Interviewer: The target is a DUF3828 domain-containing protein from Enterobacteriaceae: MKSNLILAILLLPTLASAAQKFPPEVSAALQFNKWYISQIIIGKEPLKNYEALRPYVTRETISKLKAMDKLDPDEYDVPDVDMFIKAQGYEDDWGIVSARALDYDAACMQVYISFGKKRDHTVIDCMVKEDGVWKVESVASMNISDNLMME

The starting nanobody, numbered sequentially along its chain, is: EVQLVESGGGVVQPGGSLRLSCAASGFTISDHLMYWYRQAAGIERELIAAIMLDGSPSYVDSVKGRFTISRDNSENTMYLQMNSLRAEDTGLYYCARQTGYGRVYKPDLGDLSWGQGTLVTVSS

Here is the predicted structure of the unmutated complex.
């Protein structure tokens, strides 16, 4: 009956997962996006607060954000939307952040994050492990408009 | 039909505490993004705190750790607990409701519904 005792122990840890615990890469993406939108809502510019980004975003991505911040917008095409939420604004319920899906490829774990009660605005966080911590490497938008077409 | 009425302002010594209230009518306060702003004489209104629909708070750095935003959904009322008050906290305090789409980094003050304000004076 020793095997049955081990099985009972395994069932007890699954009770903790029934308390709605997410995988660590999903939890990290949720924590980042909840913090990030809360900064946007209070009128801060977290995109340029590199020290505040460091717990959530990889060093490589922060380095690229710093480089983009030095570009002269008169000479270079710089993004005019916030790169993490993929929008110029927010709806009043975007502080409600949910994880919708998890996928992967060779580069990262892809966490689908929606803003708002209706989950009408979704981004895809590419999550990687840096020094044992899950962090955002890149973000894509599910809300695509034509931007490669000319007249 | 939409009304926001602030109360609880007054005169307090530095280091003191005050609790402001924002009573809402004509809408359900927990369905909207709600703010506290303040305005010192000769200065534009400044955002100081927000409470999101799920009750999560956010603060500007100058008040973080000293002020607490909260709400009571059964009374349809938002609160601002202000502790360790300083002379620079003197001003007219407004509650505000987000009316639709907010712009990243800089909210447009015209996109908010406002109360009348309650005066807080921290005597030095």
């Amino acid at each position: 009956m020793k095997s049955n005792l081990i099985l009972a122990i395994l069932l007890l840890p699954t009770l903790a997962s029934a308390a709605q615990k997410f995988p660590p890469e999903v939890s990290a993406a949720l924590q980042f996006n909840k913090w990030y939108i809360s900064q946007i809502i209070i009128g801060k510019e977290p995109l340029k607060n590199y020290e505040a980004l460091r717990p959530y975003v990889t060093r490589e991505t922060i380095s690229k954000l710093k480089a983009m911040d030095k570009l002269d917008p008169d000479e270079y095409d710089v993004p005019d939307v916030d790169m993490f939420i993929k929008a110029q604004g927010y709806e009043d319920d975007w502080g409600i952040v949910s994880a919708r899906a998890l996928d992967y490829d060779a580069a990262c774990m892809q966490v689908y994050i929606s803003f708002g009660k209706k989950r009408d605005h979704t981004v895809i966080d590419c999550m990687v492990k840096e020094d044992g911590v899950w962090k955002v490497e890149s973000v894509a938008s599910m809300n695509i408009s034509d931007n490669l077409m000319m007249e | 039909e939409v009304q926001l009425v602030e109360s609880g302002g007054g005169v307090v010594q530095p280091g003191g505490s005050l609790r402001l209230s924002c009573a809402a009518s004509g809408f359900t306060i927990s369905d909207h993004l709600m703010y506290w702003y303040r305005q010192a004489a000769g200065i534009e209104r400044e955002l100081i705190a927000a409470i999101m629909l799920d009750g999560s708070p956010s603060y500007v750095d100058s008040v973080k750790g000293r002020f607490t935003i909260s709400r009571d959904n059964s009374e349809n009322t938002m609160y601002l607990q202000m502790n360790s008050l300083r002379a620079e906290d003197t001003g007219l305090y407004y509650c505000a409701r987000q009316t639709g789409y907010g712009r990243v980094y800089k909210p447009d003050l015209g996109d908010l519904s406002w109360g009348q304000g309650t005066l807080v004076t921290v005597s030095s």

Designer: Every structure and outcome here is a computed prediction, and none comes from measurement.

Interviewer: What does V104L in the binder's CDR3 do?

Designer: It is expected to help, and becomes the baseline. Like valine, leucine rests against target I40, Q88 and G89 and shares a backbone hydrogen bond with Q88, but here it also reaches D82. The longer side chain may fill this patch better.

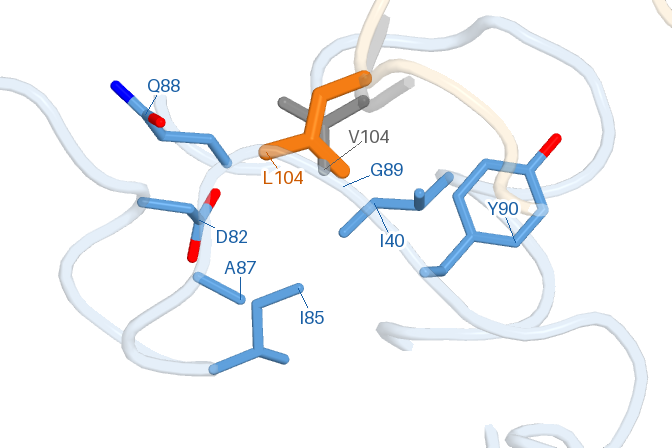
V104L beside target I40, D82, Q88 and G89, with the old side chain gray, the new one orange and target residues blue. Dashes in these pictures mark polar contacts in a single prediction; the text goes by what most predictions agree on, which may be fewer bonds.

Interviewer: And L33R in CDR1?

Designer: Predicted affinity falls sharply. Leucine contacts target I41 and D92, whereas the arginine candidate cannot be placed reliably on the target. Despite the nearby acid, the need is probably for a nonpolar partner to I41.

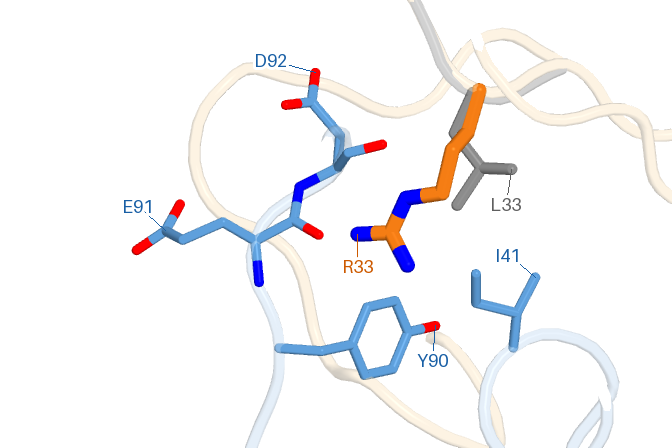
L33R overlaid on the baseline pose, near target I41 and D92.

Interviewer: How about S58K in CDR2?

Designer: This is expected to be a much weaker binder. Serine lies against target S38 and I42, hydrogen bonding to the S38 backbone. Lysine yields no trustworthy complex, perhaps because it is too long to sit so close to this helix.

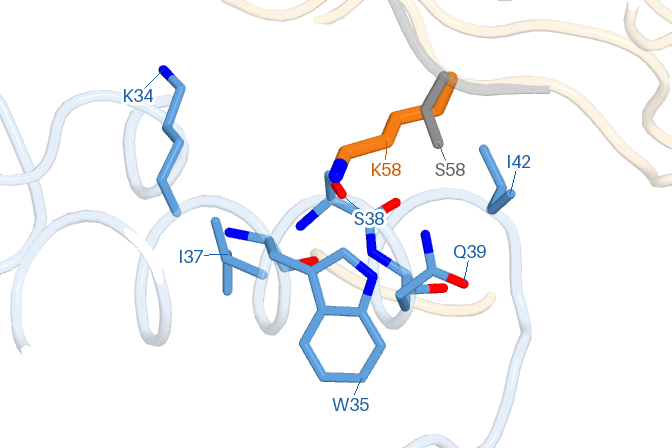
S58K overlaid on the baseline pose, near target S38 and I42.

Interviewer: What happens with D54R, also in CDR2?

Designer: It is expected to hurt badly. Aspartate forms a salt bridge with target K34, and with arginine the binding arrangement is uncertain. Reversing the charge plausibly turns attraction into repulsion.

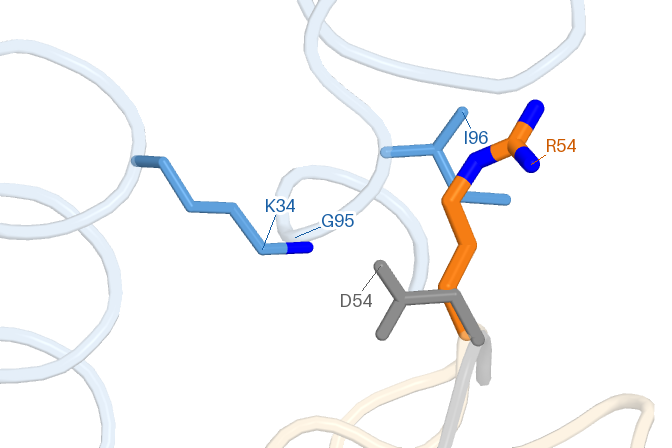
D54R overlaid on the baseline pose, near target K34, G95 and I96.

Interviewer: Back in CDR1, what about L33K?

Designer: Predicted affinity drops steeply, and no dependable model shows what replaces leucine's contacts with target I41 and D92. Lysine, like arginine, may be a poor substitute for branched, nonpolar surface.

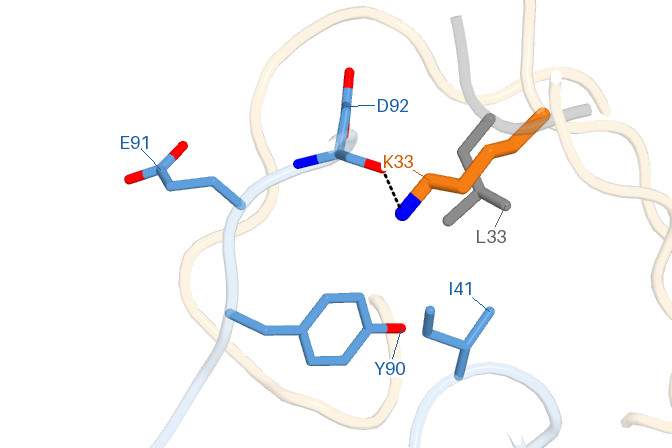
L33K with target I41, Y90, E91 and D92.

Interviewer: How does Y59F in CDR2 fare?

Designer: Predicted affinity is about the same, so the baseline keeps tyrosine. Either ring only grazes target I42 and K44, which suggests the hydroxyl contributes little.

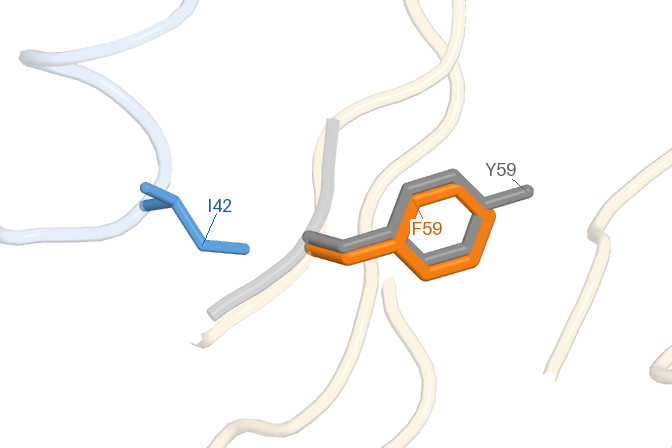
Y59F beside target I42.

Interviewer: And S58G next door?

Designer: It is expected to make little difference, and is not kept. Glycine gives up the hydrogen bond and packing with target S38 and merely brushes I42. Elsewhere, binder Y105 gains contact with target I40, while binder L104 loses its backbone bond to target Q88. Serine's hydrogen bond looks dispensable.

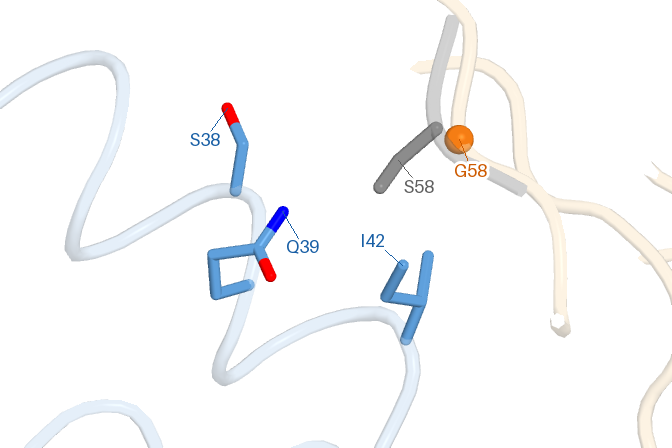
S58G with target S38, Q39 and I42.

Interviewer: What does L53K in CDR2 do?

Designer: It is expected to weaken binding greatly. Leucine sits against target D93 and I96, while the lysine candidate finds no convincing placement. Any attraction to D93 apparently fails to make up for leucine's nonpolar fit.

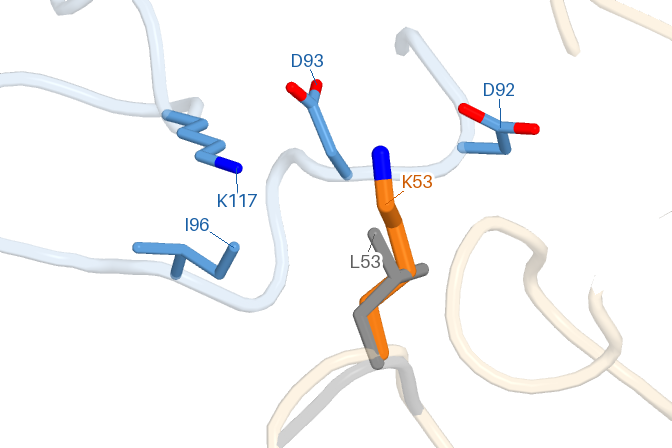
L53K with target D92, D93, I96 and K117.

Interviewer: And the neighboring M52L?

Designer: Predicted affinity falls a long way. Methionine nestles among target S38, I41 and G95, and leucine leaves the complex poorly defined. Both are hydrophobic, so shape is the likely issue: a branched side chain may not fit where a slender, flexible one does.

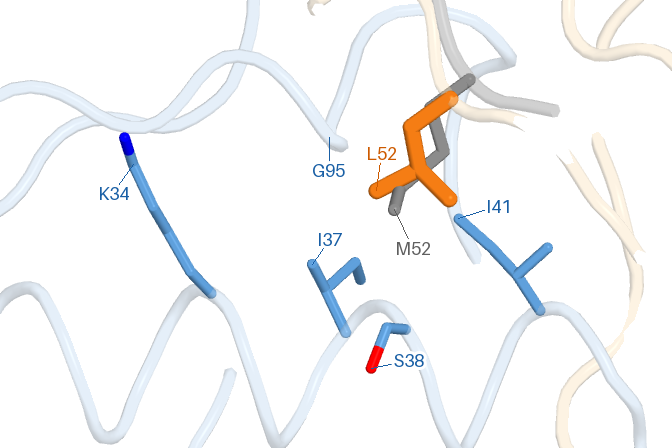
M52L with target S38, I41 and G95.

Interviewer: What about Y101L in CDR3?

Designer: Predicted affinity rises, and the mutation joins V104L in the baseline. Leucine keeps tyrosine's packing against target G89, Y90 and E91 but loses the hydrogen bond to the G89 backbone. Binder L104 also loses its backbone bond to target Q88. The ring seems unnecessary, though these contacts don't explain the gain.

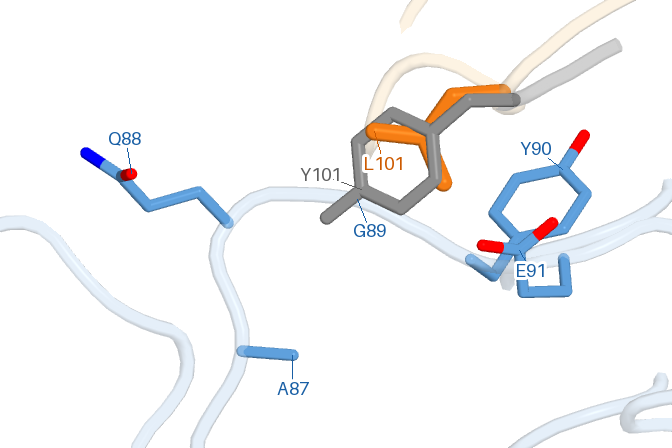
Y101L with target G89, Y90 and E91.

Interviewer: How does the adjacent G102Q fare?

Designer: It is expected to hurt, so glycine stays. Glutamine retains the backbone hydrogen bond with target Y90 and adds packing against it. Other contacts shift: binder V60 meets target I42, L101 gains a backbone hydrogen bond to target E91, and L104 reaches target D82, while binder Y105 and P107 lose packing with target D82 and G43, respectively. The loop may depend on glycine's flexibility.

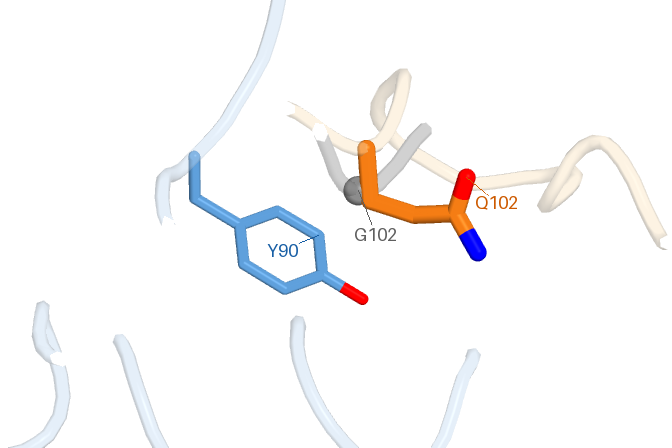
G102Q beside target Y90.

Interviewer: What happens with S58A in CDR2?

Designer: This candidate is expected to be a stronger binder and becomes the baseline. Alanine loses the hydrogen bond to target S38 but stays against I42. A methyl group may suit that hydrophobic neighbor better than a hydroxyl, while glycine offers little to touch and lysine is probably too large.

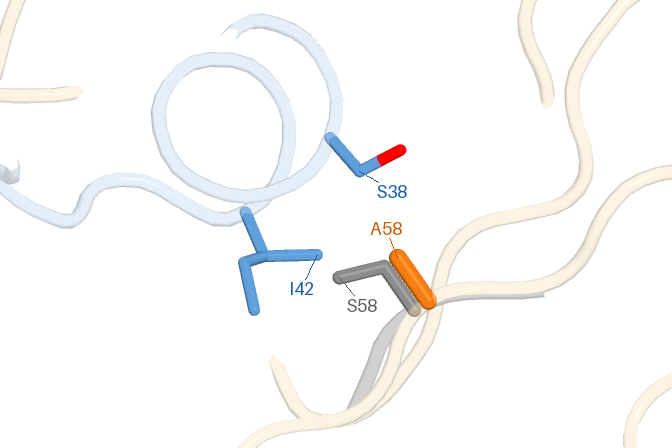
S58A with target S38 and I42.

Interviewer: And L104V, which restores valine in CDR3?

Designer: Predicted affinity falls, so leucine remains. Both contact target I40, Q88 and G89, and valine regains the backbone bond with Q88. Binder H32 and L33 gain hydrogen bonds to target D92, while binder L53 trades target I96 for D92. Leucine's bulk again seems useful, but it lacks the D82 contact in this baseline, so that contact alone cannot explain its advantage.

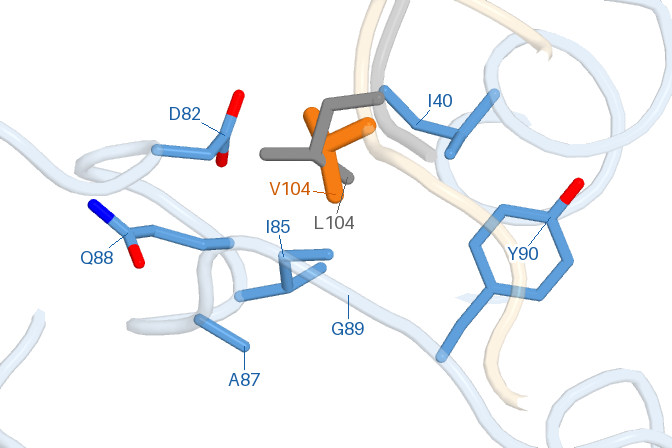
L104V with target I40, D82, Q88 and G89.

Interviewer: What does Y59H in CDR2 do?

Designer: Predicted affinity holds roughly steady, and the baseline stands. Tyrosine skims target I42 and K44, histidine only I42, and binder L53 loses contact with target I96. As with phenylalanine, the position seems too peripheral to matter much.

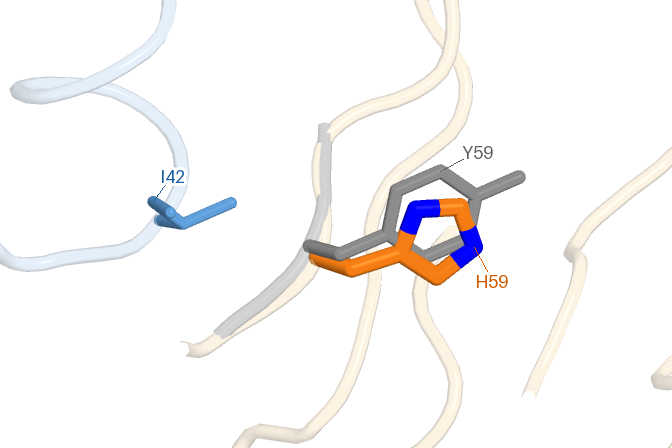
Y59H beside target I42.

Interviewer: How about L53Y in the same loop?

Designer: It is expected to hurt severely. Leucine's packing against target D93 and I96 gives way to an unreliable complex. Together with lysine, this suggests the site prefers a compact, nonpolar side chain.

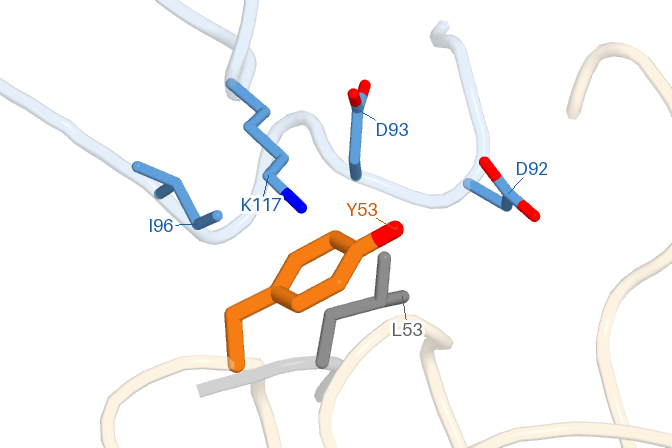
L53Y with target D92, D93, I96 and K117.

Interviewer: And D54W beside it?

Designer: This is expected to be a far weaker binder, and aspartate stays. It pairs with target K34 and touches I96, whereas tryptophan gives no credible bound arrangement. Tryptophan and arginine both remove the negative charge and add bulk, and either change could be responsible.

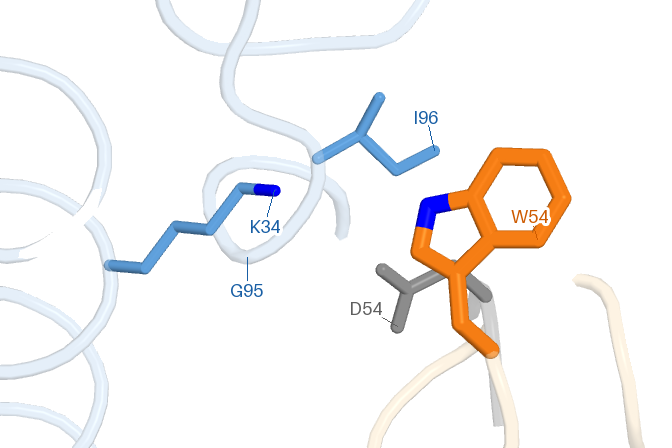
D54W with target K34, G95 and I96.

Interviewer: Which candidate is best overall?

Designer: The one carrying S58A, Y101L and V104L, which has a confidently modelled interface and is expected to bind far more strongly than the start: EVQLVESGGGVVQPGGSLRLSCAASGFTISDHLMYWYRQAAGIERELIAAIMLDGSPAYVDSVKGRFTISRDNSENTMYLQMNSLRAEDTGLYYCARQTGLGRLYKPDLGDLSWGQGTLVTVSS

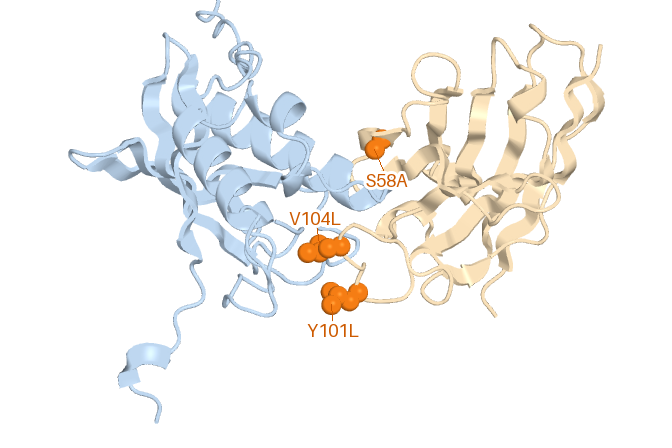
The whole final complex, with the target pale blue, the binder pale orange and the S58A, Y101L and V104L side chains as orange spheres.

Interviewer: What does this target want from a binder?

Designer: The predictions favor close nonpolar packing around the target's helical I40, I41 and I42. Binder L104 and Y105 cover I40; L33, Y35 and M52 cover I41; and framework L47 joins A58 on I42. Among the side chains compared, leucine is preferred at binder positions 33, 53, 101 and 104, methionine at 52 and alanine at 58.

Polar contacts surround that patch. Binder D54 and D61 form salt bridges with target K34 and K44, binder Y35 hydrogen bonds to target I41 and Y90, and binder Y105 to target D82, although of these only D54 is varied. Along the target's Q88 to E91 loop, the predictions favor leucines for packing and glycine at binder position 102, whose backbone pairs with target Y90.

They disfavor positive charge at binder positions 33, 53, 54 and 58, large aromatics at 53 and 54, leucine at 52 and glutamine at 102, while position 59 tolerates different rings. At 58, 101 and 104, nonpolar fit appears to matter more for predicted affinity than keeping every hydrogen bond.